# Reshaping a minibinder against the copper chaperone PCu(A)C

The target was the copper chaperone PCu(A)C from Euryhalocaulis, or possibly one domain of it.

Target sequence: MKYFLITLLAVILAACSGGGESAAPDISVSDALIRTPPQGRDITAGYATMTNAGGADRLIGASAEAAYRIELHQNSMEEGVMRMRRVEAVEIPAGGEARLEQGGYHLMIFGLEAVEAGDTVSVTLDFETAEDETVEFTVGQP

The site lay mostly on β-strands. Target residues I43, M84, M108 and F110 formed a hydrophobic patch, R35 and R41 added positive charge, and the stretch from V81 to R86 offered a strand edge for backbone pairing.

Starting binder, 87 residues: GLKRYKFEFEVEVDDEESVEYFLYDILYLFRDGDIEFEVFTEETKDGKLRLLVVFEVKIPEDDVERIKEFLKNKVGEDIEVEVEEEE

Co-folded model of the target and the binder:
Amino acid sequence: MKYFLITLLAVILAACSGGGESAAPDISVSDALIRTPPQGRDITAGYATMTNAGGADRLIGASAEAAYRIELHQNSMEEGVMRMRRVEAVEIPAGGEARLEQGGYHLMIFGLEAVEAGDTVSVTLDFETAEDETVEFTVGQP
Amino acid sequence: GLKRYKFEFEVEVDDEESVEYFLYDILYLFRDGDIEFEVFTEETKDGKLRLLVVFEVKIPEDDVERIKEFLKNKVGEDIEVEVEEEE
């Protein structure tokens, strides 16, 4: 009776140092809406959903030819106190979503050209990692 | 140059939508600067909203009286303003 002990010493020198790369962001924008400016004002809010099928990213800015300036803002409610502040960025989680929505994060749009409900405004969203994306926002009510 | 001012006042508005319009008017005054709001709301017995509004803004001293007058016209009362030190 013969036993073969096959000692397979496989030294795999696979230099798999995959720790430095993260998946690229893959951001889709939906439900993009600019609230019709109230009562002849040229300031209003913008909303959208950013769905990310890739690695994490951040919305860091926005601009439009039709607007003087767009800022990222956050509304929050704590113990009956509503706070509104400008923020530097909105986090977009890997494989998740970020919402610009009433009562939360939103675009604050200053100096918007005259628009009516149903119009569209081209807005360029600036991301930290992804390429900038130009999105058509519909003017209406949220 | 610029100093940080804190504005504090009370105002009554008809409903929650009117709160947003009121804040938009303030944002328009400061469209070139940073501003933060704190708004306390309380429903009145007649169904309106009483707001205690507090905001801070960094502006030239020459702008303070213009802004006080704008707010006084909306609120109907003199507006309390405090200078906050930069250091």

The binder's first helix placed Y24 and L27 on the patch, while its E17, E20 and D25 formed salt bridges with the two arginines. In its second strand, F37 and V39 made backbone hydrogen bonds with target M84 and M82. All structures and binding effects described here were computed, not measured.

Each candidate was built on the best design so far, called the reference, and its changes were kept only if it improved on that design.

## D32E

The binder received D32E, in the loop after the first helix, and predicted binding was about unchanged. D32 had hydrogen-bonded to target Y68, whereas the longer glutamate found no steady partner. Binder E17 also lost its salt bridge to target R35, suggesting that neither link was essential.

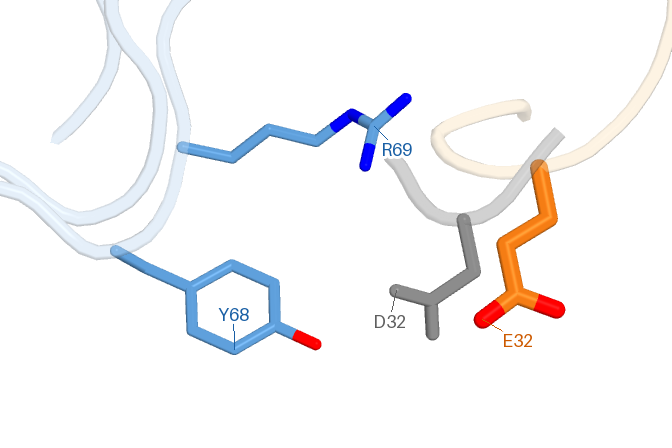
D32E beside target Y68 and R69, with the old side chain gray, the new one orange and target residues blue. Here and below, any dashes link polar atoms that lie close in one sampled model; some don't hold up in repeat predictions, and the text doesn't count them.

## Y21W

Placed in the reference, Y21W shifted predicted binding strongly for the better. The tyrosine on the first helix had rested against target R35 and P38; tryptophan kept both and reached R41 and T44. Binder L23 and Y24 also gained contact with target M84, though Y24 let go of T44. The broad indole probably covered the proline and the arginine stems more fully. W21 was carried forward.

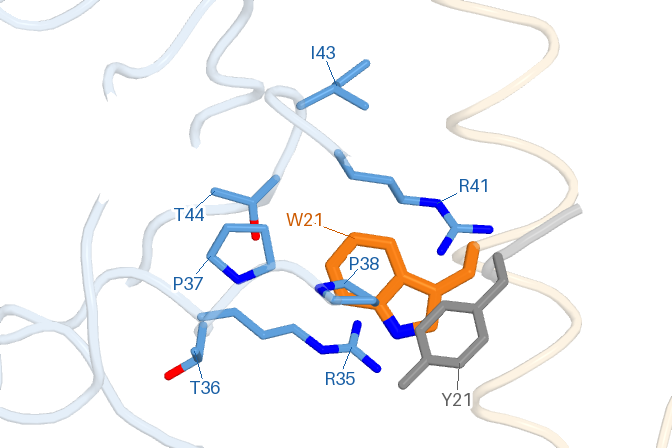
Y21W among target R35, P38, R41 and T44.

## Y24F and Y28D

Versus the reference, the Y24F and Y28D candidate was predicted to be the stronger binder. F24 retained target I43, A45, M84 and M108 and added T44. One helical turn along, D28 still touched target I43 but sat near the like-charged D42. Removing a hydroxyl from the hydrophobic patch may have helped, although neither change was tested alone. Both were kept.

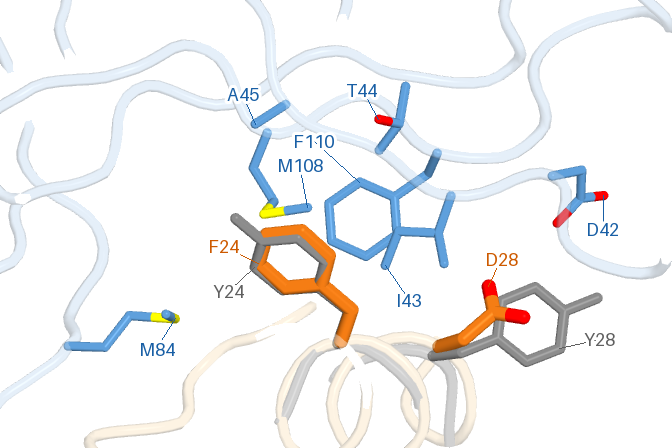
Y24F and Y28D with target D42, I43, T44, A45, M84 and M108.

## E16D and E38Q

E16D and E38Q were introduced together, and computed binding stayed about the same. Helix position 16 had no lasting target contact in either form. On the second strand, Q38 exchanged a salt bridge to target R83 for a hydrogen bond and left V81. Binder E36 picked up a salt bridge to that arginine, perhaps compensating.

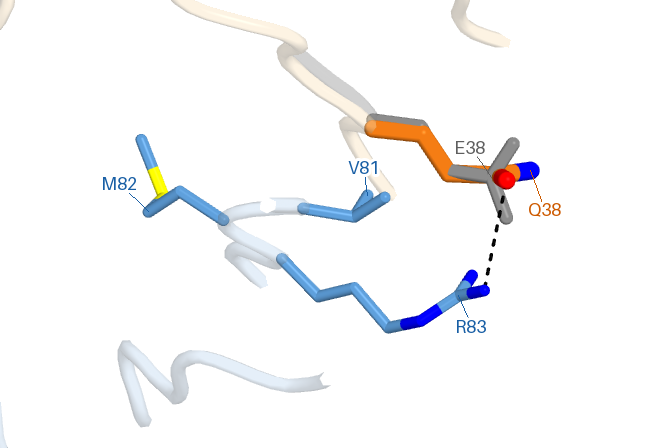
E38Q beside target V81, M82 and R83.

## D25N and F40N

Adding D25N and F40N to the reference moved predicted binding unfavorably. The salt bridge from position 25 to target R41 became a hydrogen bond, and N40 only grazed target G80 and V81, where phenylalanine had leaned on the valine. Either loss could account for the decline.

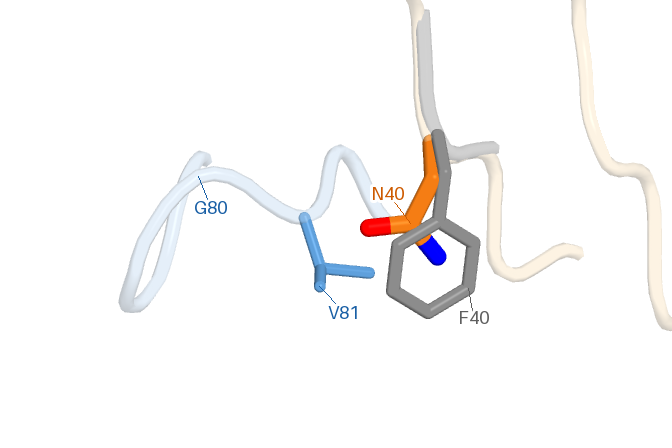
F40N next to target G80 and V81.

## E20T

Compared with the reference, E20T was expected to bind about equally well. The helix glutamate had made a salt bridge to target R35 and a hydrogen bond to Q102, while threonine scarcely reached R35. Binder L27 meanwhile traded target F110 for M84. The polar contacts at position 20 therefore seemed dispensable.

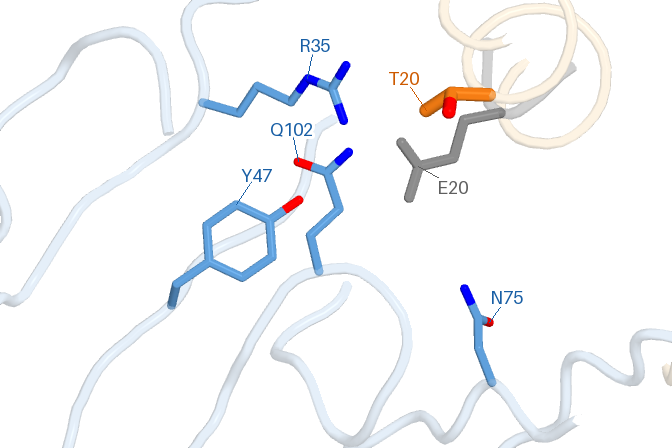
E20T with target R35, Y47, N75 and Q102.

## F24Q

The helix received F24Q, and the predicted result was a large decline. Phenylalanine had contacted target I43, T44, A45, M84 and M108; glutamine held only I43 and M108. An amide is costly to strip of water, and it probably filled this nonpolar surface poorly.

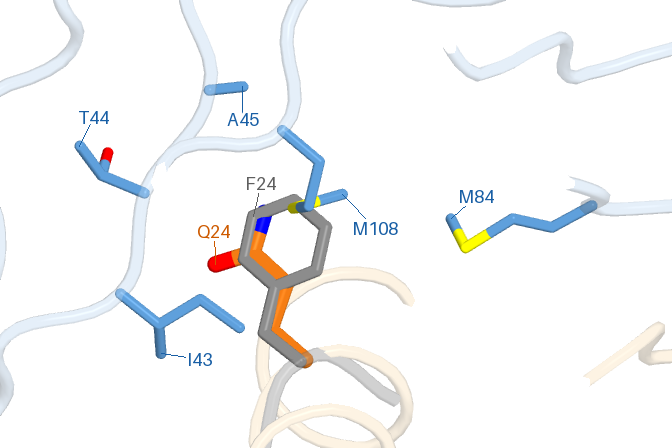
F24Q against target I43, T44, A45, M84 and M108.

## I35E and E38D

In the reference's second strand, I35E and E38D lowered modelled binding. I35 had only brushed target M84, R85 and R86, and its replacement brought negative charge near target E71. D38 preserved the salt bridge to target R83 but lost V81. Repulsion, reduced packing or both may have been responsible.

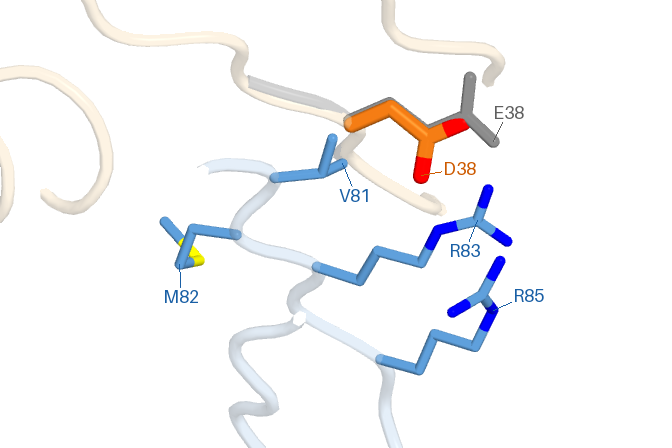
E38D near target V81, M82, R83 and R85.

## E20K and E38D

Against the reference, the E20K and E38D candidate was predicted to bind far more weakly. K20 put a positive charge beside target R35, replacing a salt bridge, while D38 still paired with target R83. Since threonine had been tolerated at position 20, repulsion seemed a likelier cause than the missing bridge, though D38 may have contributed.

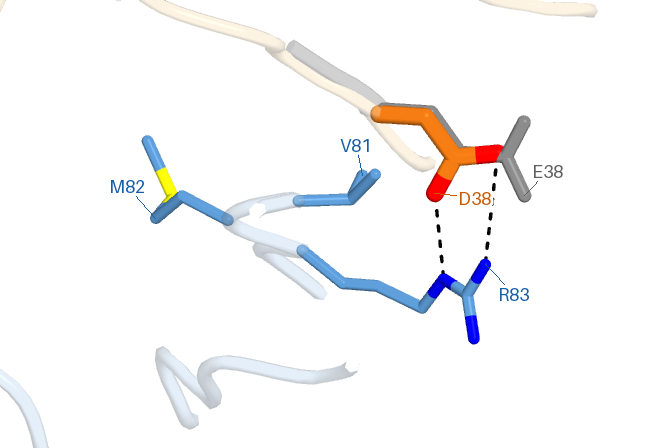
E38D alongside target V81, M82 and R83.

## R31I and F37Y

R31I in the loop and F37Y in the second strand were made together, and computed binding fell sharply. I31 kept the backbone hydrogen bond to target R69 and added packing against Y68 and F110. Y37 hydrogen-bonded to target H73 but lost its backbone pairing with M84, and binder W21 and F24 each shed a contact. Disturbed strand pairing may have outweighed the new contacts.

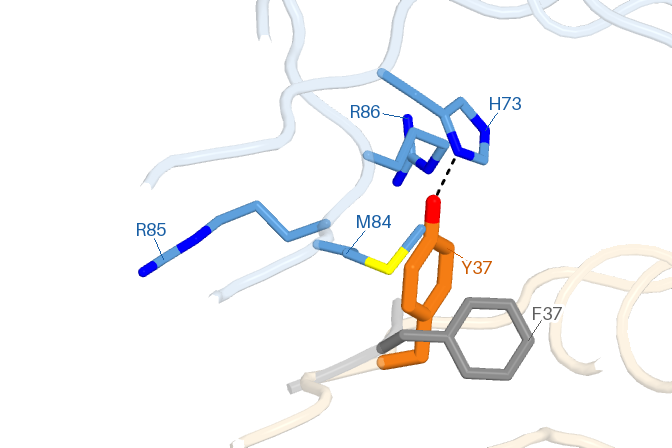
F37Y with target H73, M84, R85 and R86, the old binder superimposed on the new pose.

## E20G and E38V

Once in the reference, E20G and E38V shifted predicted binding downward. G20 had no steady target contact, and V38 lay against target R83 without a charge to pair with it. Both positions thus gave up salt bridges, and glycine may also have loosened the helix.

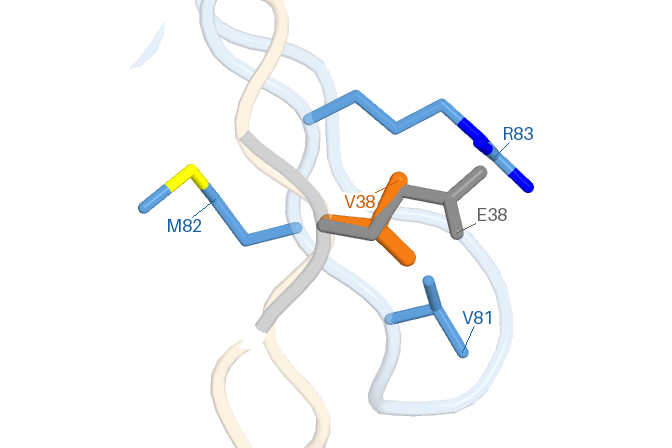
E38V facing target V81, M82 and R83.

## L27F and R31Q

Relative to the reference, the L27F and R31Q candidate was modelled as a much weaker binder. F27 kept leucine's contacts with target H73, M108 and F110 and added M84, while Q31 preserved the backbone bond to target R69. These contacts did not explain the drop.

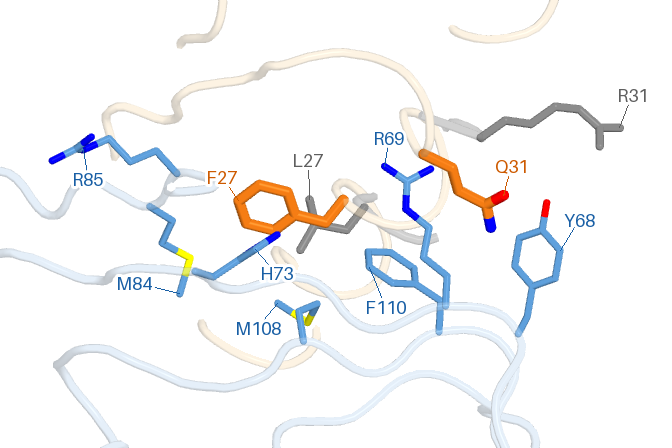
L27F and R31Q among target Y68, R69, H73, M84, M108 and F110.

## I35A and E38Q

The second strand received I35A and E38Q, and predicted binding improved. Alanine, like isoleucine, only skimmed target M84, R85 and R86. Q38 stayed against target V81 and R83, with a hydrogen bond replacing the salt bridge. E38Q had been neutral alongside E16D, which hinted at a role for alanine, but the contacts offered no clear reason. Both changes entered the reference.

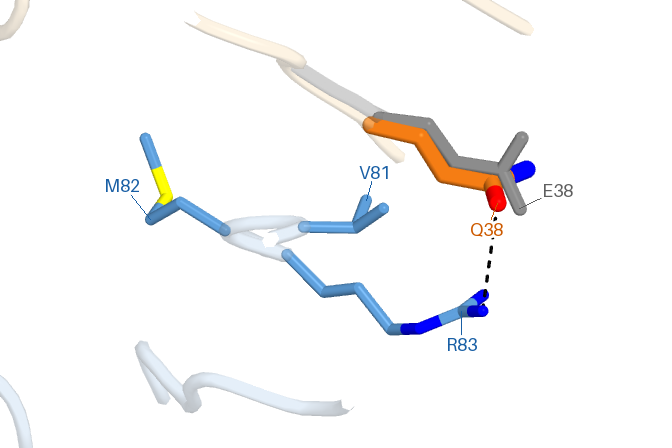
E38Q with target V81, M82 and R83.

## E20Q and L27H

Introduced into this reference, E20Q and L27H greatly reduced predicted binding. Q20 lost the links to target R35 and Q102 and hardly reached N75. H27 retained target M108 and F110 but not M84. A polar ring probably suited the patch less well than leucine, although its effect was not isolated.

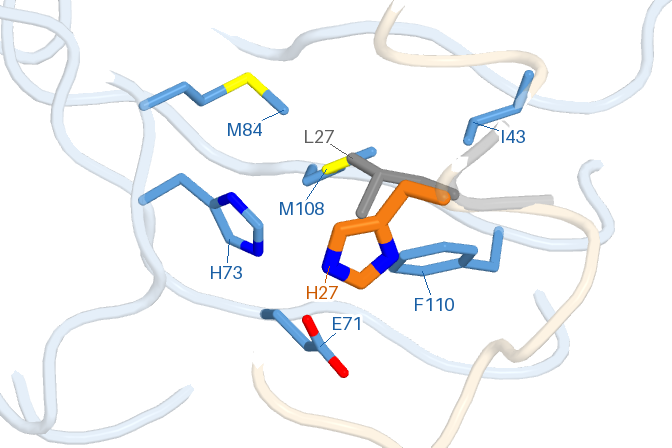
L27H near target H73, M84, M108 and F110.

## E17L and A35V

Versus the reference, the E17L and A35V candidate was expected to be the weaker binder. L17 replaced a salt bridge to target R35 with simple packing, and V35 remained at the fringe of target M84 and R85. The cost could have come from the lost charge pair or from renewed bulk at position 35.

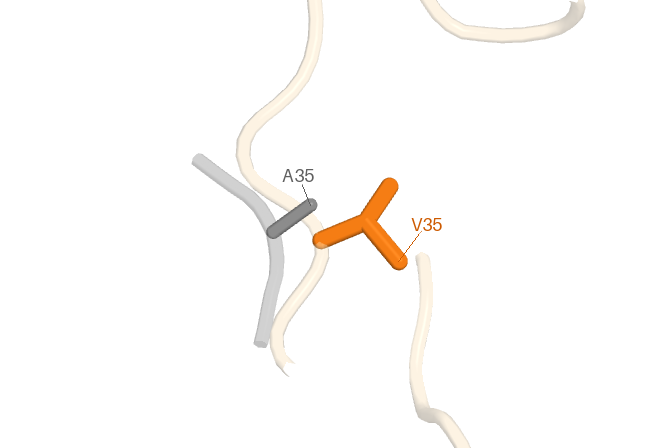
A35V, with no target residue close enough to be drawn.

## L27F

L27F was made on its own, and the computed outcome was a steep decline. The ring kept target M84, M108 and F110 and added H73, so more contact did not mean a better fit. Phenylalanine was probably too large or rigid here, which could also explain the earlier result with R31Q.

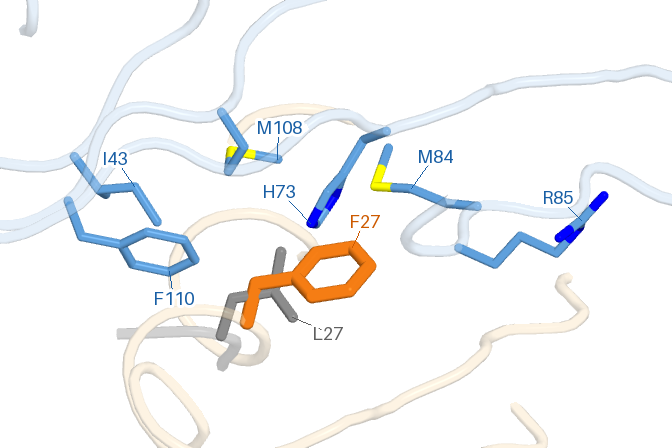
L27F surrounded by target I43, H73, M84, M108 and F110.

## E20P and V39T

Placing E20P and V39T in the reference shifted modelled binding strongly for the worse. P20 lost the polar bonds to target R35, N75 and Q102. T39 kept its backbone bond to target M82 but no longer packed against it. Proline lacks a backbone NH and may have distorted the helix, consistent with binder F24 losing target M84, but either change could have mattered.

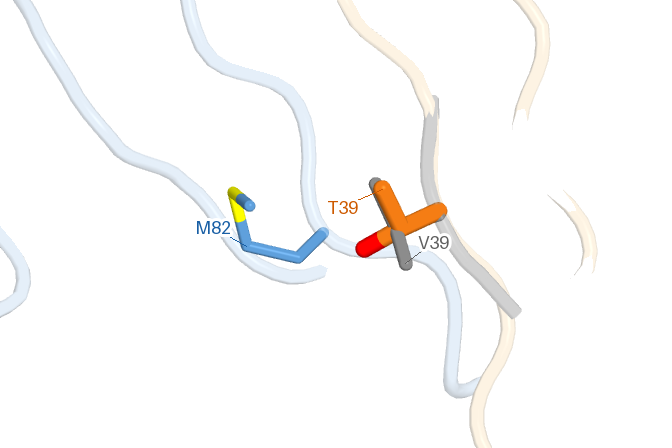
V39T beside target M82.

## R4K, E8V and L23F

Compared with the reference, the R4K, E8V and L23F candidate was predicted to bind less well. Positions 4 and 8, on the first strand, had no stable target contact before or after, and F23 met target M84 as leucine had. The cause may have been indirect: binder K74 approached the like-charged target R41, while binder F24 and Q38 lost target M84 and V81, respectively.

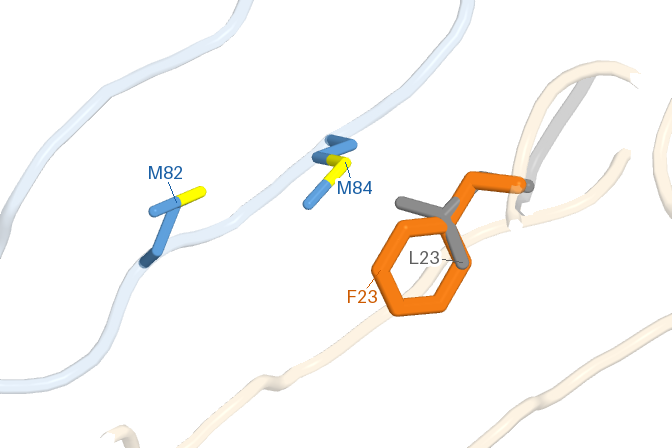
L23F next to target M82 and M84.

## L23F, Q38H and F40K

The binder received L23F, Q38H and F40K, and the predicted outcome was an improvement. F23 stayed on target M84, and H38 lay against target V81 and R83 without glutamine's hydrogen bond. K40 packed against target V81, which F40 had by then only grazed, and binder E36 gained contact with target R83. Closer packing along the strand may have helped, but no single change could be credited. All three were kept.

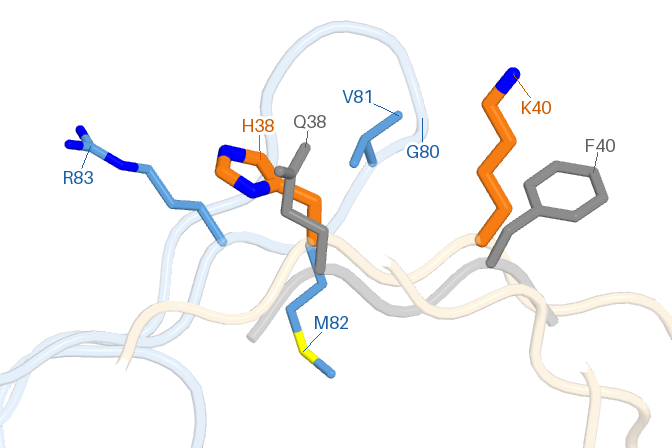
Q38H and F40K along target G80, V81, M82 and R83.

## The resulting design

The best design combined Y21W, L23F, Y24F, Y28D, I35A, E38H and F40K. It was predicted to bind far better than the starting binder, with a confidently modelled interface.

Final sequence: GLKRYKFEFEVEVDDEESVEWFFFDILDLFRDGDAEFHVKTEETKDGKLRLLVVFEVKIPEDDVERIKEFLKNKVGEDIEVEVEEEE

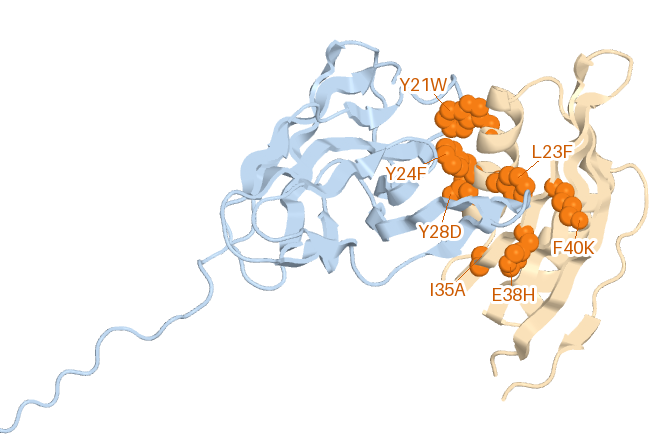
The whole final complex, with the target pale blue, the binder pale orange and side chains that differ from the start as orange spheres.

## What this target wants

The predictions favored a helix with well-fitted hydrophobic side chains: tryptophan at binder position 21 across target R35, P38, R41 and T44, phenylalanine at 24 on target I43, A45 and M108, and leucine at 27 against target M108 and F110. Single changes supported these choices most clearly, with glutamine at 24 and phenylalanine at 27 both strongly disfavored.

Around that core, the favored design kept binder E17, E20 and D25 opposite target R35 and R41, although threonine served about as well at 20. Binder F37 and V39 maintained backbone pairing with target M84 and M82. Position 38 did not need an acid, and the best design carried alanine at 35 and side chains able to pack against target V81 at 38 and 40.

On the less certain evidence of combined changes, the predictions argued against lysine, glycine or proline at binder position 20, histidine at 27, an acid at 35, and anything that disturbed the paired strand.